The target is a probable molybdenum cofactor guanylyltransferase from Bacillales, and the binder is a nanobody. Its site spans a helix, neighbouring strands and loops, mixing hydrophobic side chains with polar groups and exposed backbone.

Target sequence: MNDKKPGLAGVILAGGESKRFRSSKAFATYNNQYFYESALEALSPYTDQNVIVSQPSLSTRFIKEKGFSIIEDIDPFKGKGPLSGIYAAMKQCPASWYFVLPCDMPRMNAAAAGKLAAQIDRQFDAVIPNVFGRIQPLAGLYHRSTLTQLEEQLSLENYRMIHFLNKINTKYVTEQDLAITEDVFQNVNDQDEYKLLLENNSSST

Starting nanobody: QVQLQESGGGLVQPGGSLRLSCAASGSISGIFVMGWYRQPPGKQREWVATINSIGNTHYADSVKGRFAISRDNAKNTVYLQMNDLKPEDTAVYYCNAIADGRSSWGQGTQVTVSS

Folding the sequences together gives this model.
């Protein structure tokens, strides 16, 4: 008896340059965890496996634990932004759905991730937050069937997430559907935002 | 920025029909994802139906087979045909549009299903 349904893989986007942050965001800390560890903790209750998409030069900096592997962008689409990372995950990690998170969203948590994963609906190829006036393409779920459109778009050198989302059946879910606060989706893009993150945490206790 | 105006709400008896319209204006790109949401009395806003930029339609389970979303691209208008209306369909109905990664909402139109 096959008691395992097609699974959900976690995809943490930890690559890319950050001139404003001046280092890899994956290894910044919040609440005594690396940002990448916070992303893993948010996804791990729901995923069968997790991959971190990173650069080869950083792979030894991750603390090796059960439940994730490290991959990089793959040819012919290396270094072409988030679409390249999602492509690499879909090519290398067999799953039905891929839960994508950036590592620069340290307040994302397991409760919010669970509510977002619960929004999977067979009518759609993706589940994307439409929250607080904006969509969050890098904090959402993608069905493996979107790989064909992803390849087509990368081949045309179109690296824009919104163009990809417009070509597939995307489910947009609101802050009311998710019952969450805006802080969950807050990115940390530079050292000033990082300071504010740390100060707000300290003052709240 | 996109502005949305809903119309077509009203009072209807159970089993009746209404057609809602949502006209989009302003800074409209050629690509829209448009949908309908509703907020029943004392409850949170919930998704009803979506029509995406490639023309596919999607529905919440509670309205499948009774509601139909459609789009007139020449008028930048989306419609919600609501048939076999039930008291639980009573709500303020909101139009939503996503253009260029930005989300816009209309002010809402009241639908009341009452005997």
């Amino acid at each position: 008896m096959n008691d395992k349904k097609p699974g959900l893989a976690g995809v943490i986007l930890a690559g890319g340059e950050s001139k404003r942050f001046r280092s890899s965001k994956a290894f910044a800390t919040y609440n005594n965890q690396y940002f990448y560890e916070s992303a893993l903790e948010a996804l791990s209750p729901y995923t069968d496996q997790n991959v971190i998409v990173s650069q080869p030069s950083l792979s030894t900096r991750f603390i090796k634990e059960k439940g994730f592997s490290i991959i990089e962008d793959i040819d012919p689409f290396k270094g072409k932004g988030p679409l390249s990372g999602i492509y690499a995950a879909m090519k290398q990690c067999p799953a039905s759905w891929y839960f994508v998170l950036p590592c620069d969203m340290p307040r994302m948590n397991a409760a919010a991730a669970g509510k977002l994963a619960a929004q999977i609906d067979r009518q759609f190829d993706a589940v994307i937050p439409n929250v607080f006036g904006r969509i969050q393409p890098l904090a959402g779920l993608y069905h493996r069937s979107t790989l064909t459109q992803l390849e087509e778009q990368l081949s045309l050198e179109n690296y824009r997430m919104i163009h990809f989302l417009n070509k597939i059946n995307t489910k947009y879910v609101t802050e009311q559907d998710l019952a969450i606060t805006e802080d969950v989706f807050q990115n940390v893009n530079d050292q000033d935002e990082y300071k504010l993150l740390l100060e707000n945490n300290s003052s709240s206790t | 920025q996109v502005q949305l105006q809903e119309s077509g709400g009203g009072l209807v008896q159970p089993g009746g029909s209404l057609r809602l319209s949502c006209a989009a204006s302003g800074s409209i790109s050629g690509i829209f994802v448009m949908g309908w949401y509703r907020q029943p009395p004392g409850k949170q806003r919930e998704w009803v139906a979506t029509i995406n930029s490639i023309g596919n339609t999607h529905y919440a389970d509670s309205v499948k087979g009774r509601f139909a979303i459609s789009r007139d691209n020449a008028k930048n208008t989306v419609y919600l045909q609501m048939n076999d209306l039930k008291p639980e369909d009573t709500a303020v109905y909101y139009c939503n549009a996503i253009a260029d990664g930005r989300s816009s909402w209309g002010q809402g139109t009241q639908v009341t299903v009452s005997s």

All structures and binding effects here are predictions from modelled interfaces, not measurements. Numbering is sequential along each chain, without an antibody scheme. Mutations are always in the nanobody, and each mutant is compared with the reference, the best design so far.

Problem: What follows from N56->Y in CDR2 with S103->L in CDR3?

Solution: A large predicted loss. In the reference, N56 hydrogen-bonds to target N169, and S103 to target N130 and the backbone of G133. The mutant has no reliable pose. Leucine cannot replace serine's hydroxyl, but either mutation could be responsible.

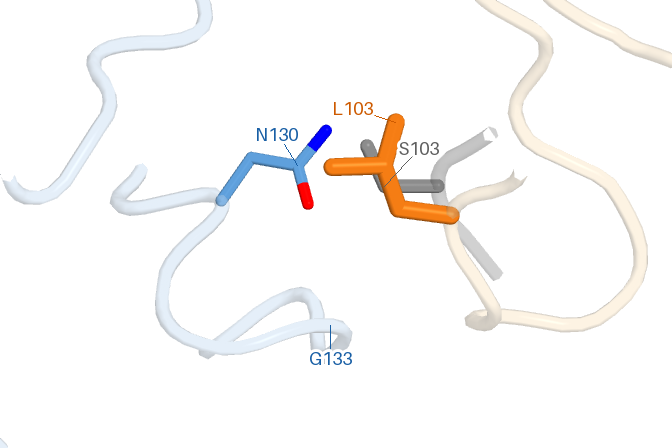
S103->L near target N130 and G133, with the old side chain gray, the new one orange and target residues blue. The close-ups each come from a single predicted structure, whose polar contacts are dashed; some don't hold up in repeat predictions, and the text doesn't count them.

Problem: How do N96->M and S103->N, both in CDR3, fare?

Solution: The mutant is less likely to bind, by the model. Both original residues hydrogen-bond to target N130. Methionine is a poor partner for that amide, and asparagine may not fit where serine does, though no dependable pose is available to check.

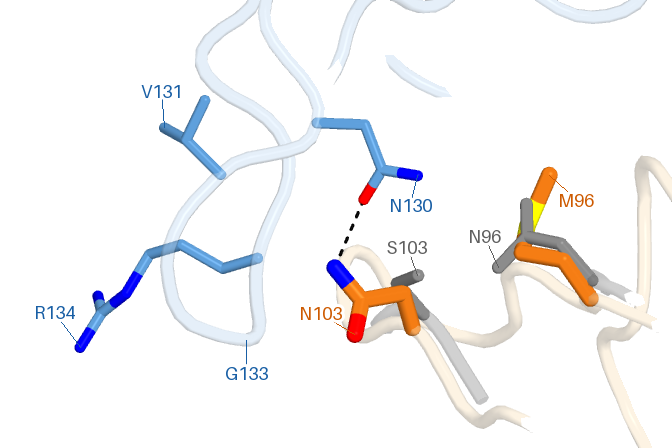
S103->N and N96->M near target N130, G133 and R134.

Problem: What do N56->I and the CDR3 mutation G101->D do?

Solution: They are expected to reduce affinity. Isoleucine cannot reproduce N56's side-chain hydrogen bond to target N169, and aspartate adds charge where G101 pairs with the backbone of target I135. The mutant's placement is uncertain, leaving the cause open.

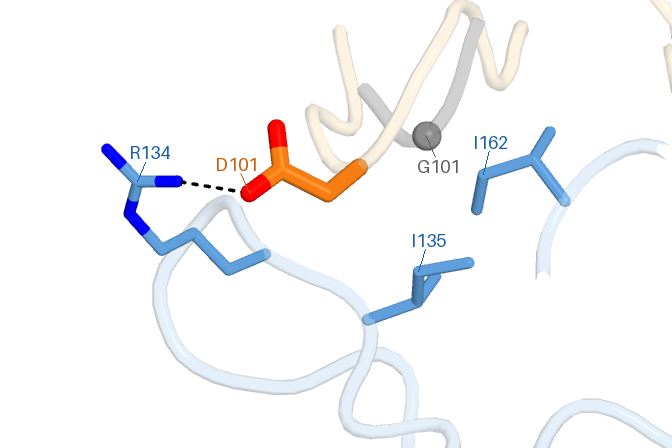
G101->D near target R134, I135 and I162.

Problem: How does CDR2 respond to N56->R with H58->N?

Solution: The pair is predicted to strengthen binding and becomes the reference. H58 lies against target Q123, F124 and N169; the smaller N58 stays on F124 and hydrogen-bonds to Q123. R56 gives up the bond to target N169 and only grazes K167 to N169, while nanobody N52 gains a bond to the backbone of target N166. A better-seated loop may explain the gain.

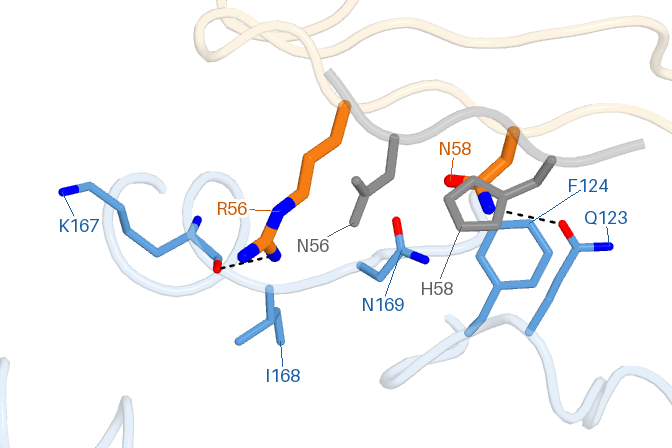
H58->N and N56->R near target Q123, F124 and K167 to N169.

Problem: What about F32->W in CDR1 with R56->F?

Solution: By the model, binding becomes far less likely. F32 rests on target I162 and N166, where tryptophan may be too bulky, and phenylalanine at 56 removes a flexible, polar side chain. With no convincing pose, both explanations are tentative.

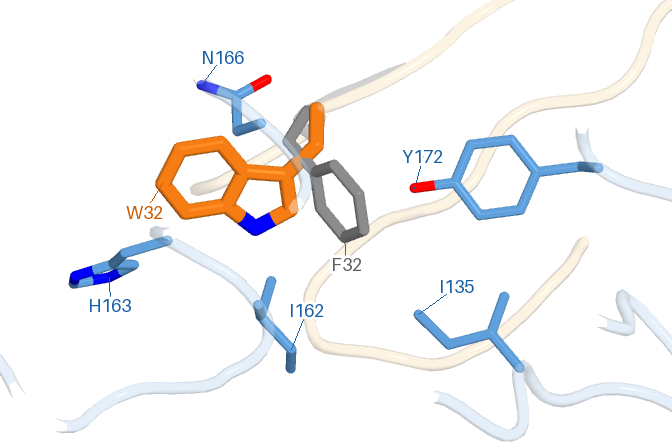
F32->W near target I162, H163 and N166.

Problem: What is the effect of F32->S with N96->R?

Solution: A large loss is predicted. Serine removes the ring that covers target I162, and arginine puts a long, charged chain where N96 bonds to target N130. Crowding is plausible, but the model cannot place the mutant with confidence.

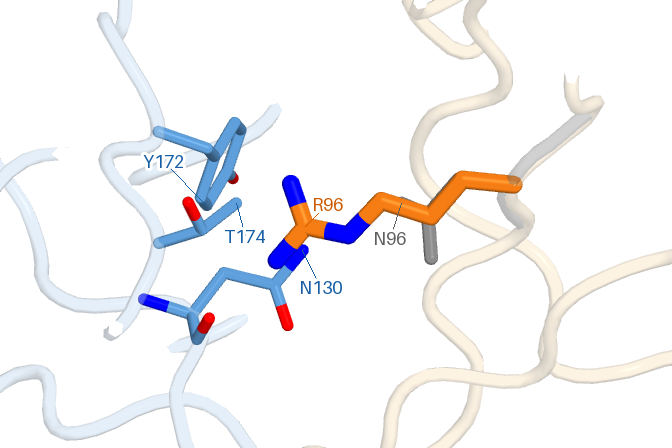
N96->R, overlaid on the reference's pose, near target N130, Y172 and T174.

Problem: What follows from M34->T in CDR1 with D100->E in CDR3?

Solution: They are expected to enhance affinity greatly, and both are carried forward. Unlike M34, T34 contacts target Y172, while E100 does not hold D100's salt bridge to target R160. Nanobody N52 and S53 gain hydrogen bonds to the target backbone from N166 to I168, but F32, V33 and Y37 lose packing against target I162, Y172 and T174, respectively. These trades do not clearly explain so large a gain.

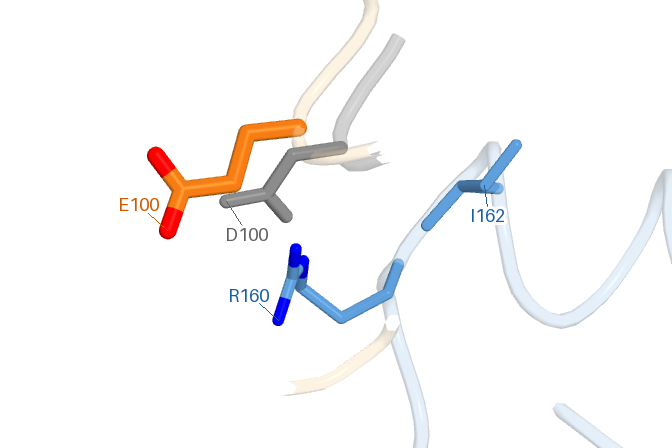
D100->E near target R160 and I162.

Problem: How do I54->R in CDR2 and I98->L in CDR3 fare?

Solution: They are predicted to weaken binding sharply. I54 only brushes target K167, whose charge could repel an arginine. I98 nestles against target I135, I162 and Y172, and leucine, though equal in size, branches differently. No trustworthy pose emerges to distinguish these ideas.

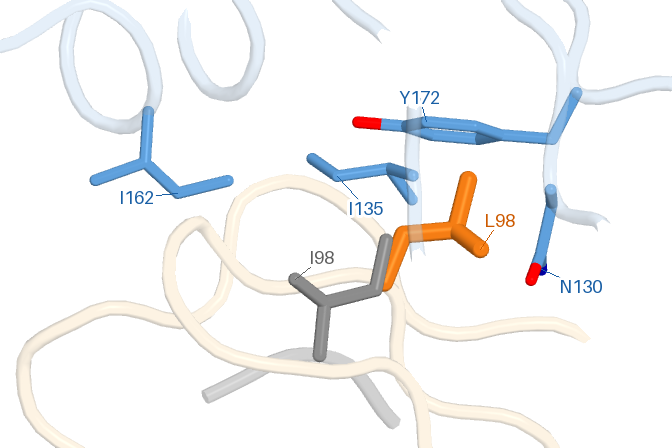
I98->L, overlaid on the reference's pose, near target I135, I162 and Y172.

Problem: What do N52->Q in CDR2 and G101->E do?

Solution: A predicted gain makes this mutant the reference. N52 bonds to the backbone of target K167 and I168; the longer Q52 reaches that of L165, N166 and I168. E101 keeps glycine's backbone bond to target I135 and adds packing on I135 and P137. Nanobody F32, V33 and Y37 recover their lost contacts, while T34 leaves target Y172 and S53 loses bonds to the backbone of target N166. Extra reach may help at either position.

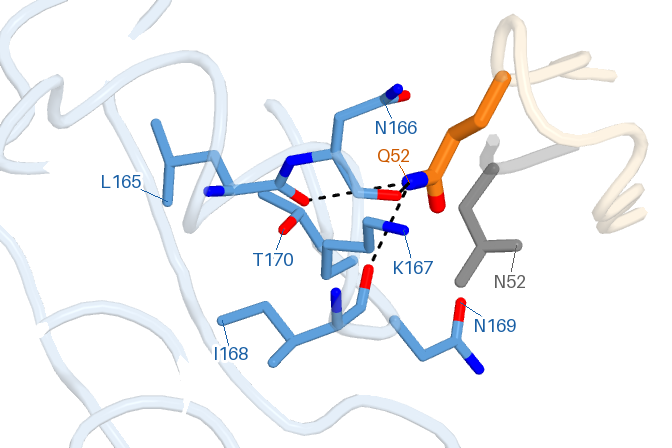
N52->Q near target L165 to T170.

Problem: What about N58->H with R102->G in CDR3?

Solution: This mutant is far less likely to bind, by the model. In the reference, N58 contacts target F124 and N169, and R102 sits near the like-charged target R134. The mutant docks differently, with H58 on target S44 and P45 and G102 skimming I120 and D121. Since the starting design accommodates H58 at the original site, glycine may be loosening CDR3, but this is untested.

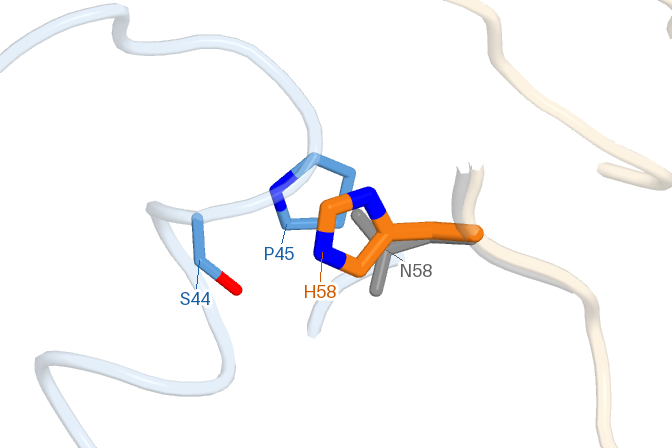
N58->H near target S44 and P45, with the reference binder overlaid on the mutant's pose.

Problem: What is the effect of F32->S with I98->V?

Solution: Predicted binding is about the same, so the reference stays. S32 retains target I162 and N166 but loses H163; V98 retains target I135 but loses Y172. Tolerance of S32 here suggests that N96->R drove the earlier loss, although the backgrounds differ.

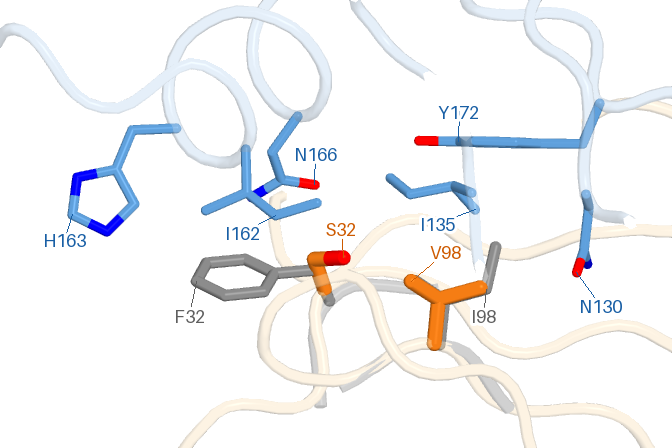
F32->S and I98->V near target I135, I162, N166 and Y172.

Problem: How do F32->L and I98->W fare?

Solution: They are expected to reduce affinity greatly. L32 keeps the same target neighbours as S32. W98 adds target I162 and L165 to isoleucine's partners, yet nanobody E101 and S103 lose packing on target I135 and G133. The large ring probably pushes CDR3 out of place.

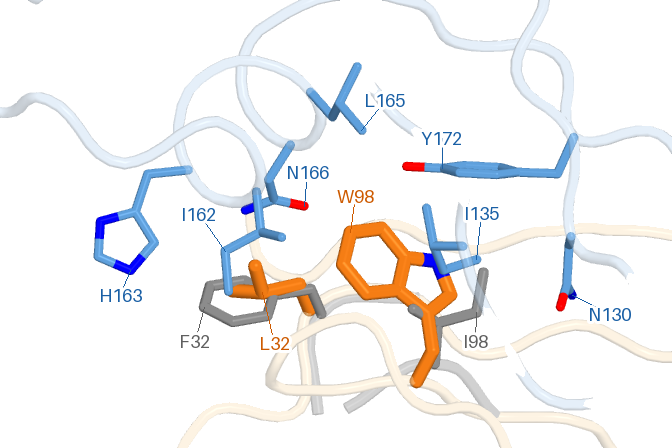
I98->W and F32->L near target I135, I162, L165 and Y172.

Problem: What follows from V33->F in CDR1 with I98->Y?

Solution: The result is a large predicted loss. Y98 adds contact with target I162 and a hydrogen bond to Y172, but F33 loses valine's hold on Y172. Nanobody Q52 and R56 lose bonds to the target backbone, and E101 its packing on target I135. The added bulk may disturb the surrounding fit.

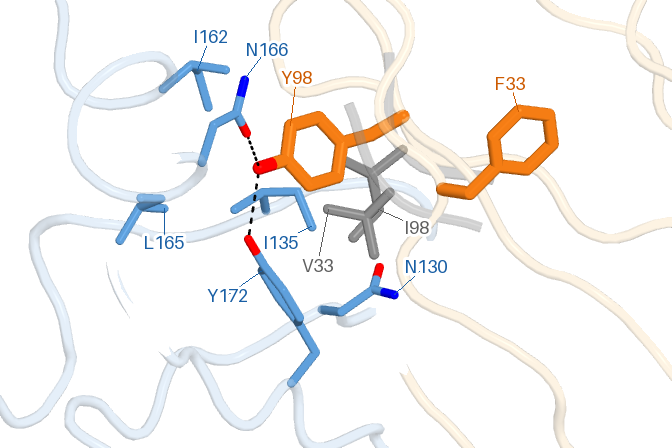
I98->Y and V33->F near target I135, I162 and Y172.

Problem: What do N58->Q and E101->Y do?

Solution: The model sees little change in binding, and neither is kept. Q58 preserves asparagine's contacts. Y101 keeps glutamate's and extends to target M161 and I162. Nanobody R56 trades a bond to the backbone of target I168 for one to N169, and Q52 loses its bond to target L165, so the changes may cancel.

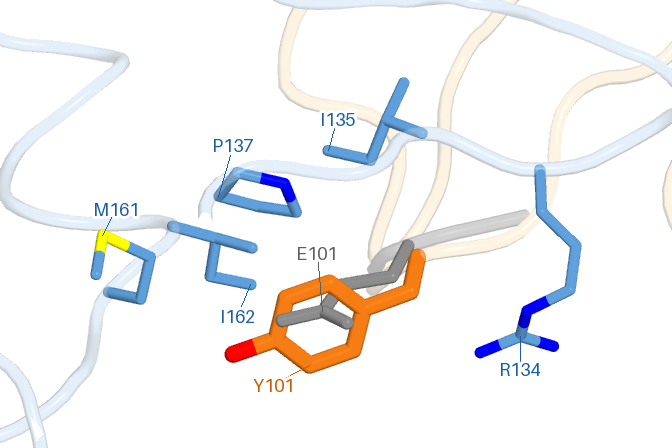
E101->Y near target I135, P137, M161 and I162.

Problem: What about F32->M with I98->V?

Solution: Expected affinity is essentially unchanged, and the reference stands. M32 touches target L165 instead of H163, keeping I162 and N166, while V98 again holds target I135 without Y172. Position 32 seems accommodating.

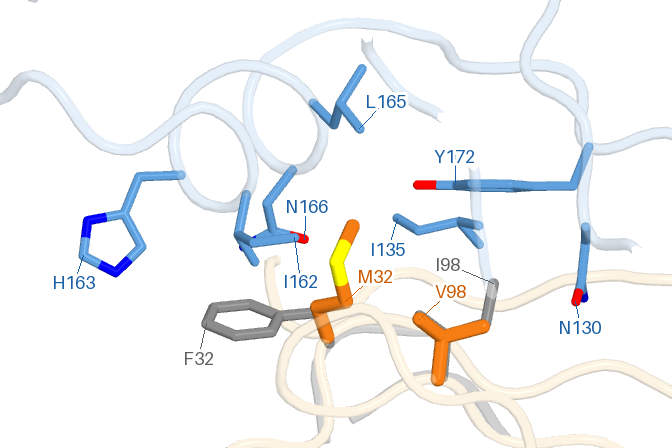
F32->M and I98->V near target I135, I162, L165 and N166.

The best design overall carries M34->T, N52->Q, N56->R, H58->N, D100->E and G101->E. It is predicted to bind far better than the start, through a confidently modelled interface in which E100 does form a salt bridge with target R160.

Final nanobody: QVQLQESGGGLVQPGGSLRLSCAASGSISGIFVTGWYRQPPGKQREWVATIQSIGRTNYADSVKGRFAISRDNAKNTVYLQMNDLKPEDTAVYYCNAIAEERSSWGQGTQVTVSS

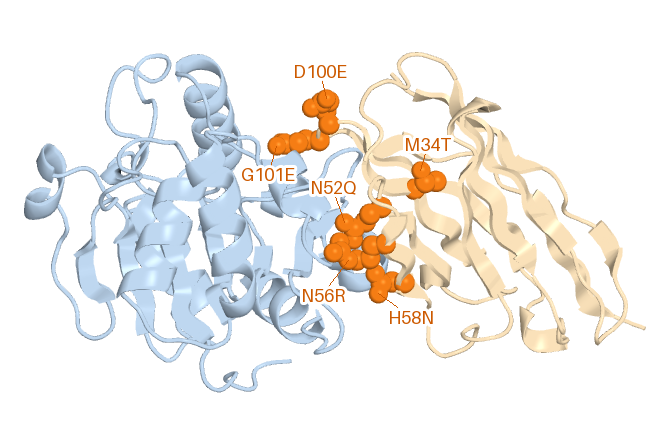
The final complex, with the target pale blue, the nanobody pale orange and side chains that differ from the start as orange spheres.

Because mutations come in pairs, preferences at single positions are inferences. In CDR2, the predictions favor polar side chains: Q52 and R56 to reach the target backbone from L165 to I168, and an amide at 58 beside target F124 and N169. In CDR3, they favor small, polar N96 and S103 at target N130, an acid at 100 near target R160, and a residue at 101 that keeps the backbone bond to target I135.

The patch around target I135 and Y172 suits compact, beta-branched residues: V33, and isoleucine or valine at 98. T34 belongs to the largest predicted gain, while position 32 tolerates phenylalanine, serine or methionine. Framework Y37, W47 and W105 pack against target F124 and T174 and are never varied.

The predictions argue against aromatics at 33 or 98, leucine at 98, hydrophobic or aromatic residues at 56, larger residues at 96 or 103, and possibly glycine at 102. Extra contacts at one position seem worth little if neighbouring residues lose theirs.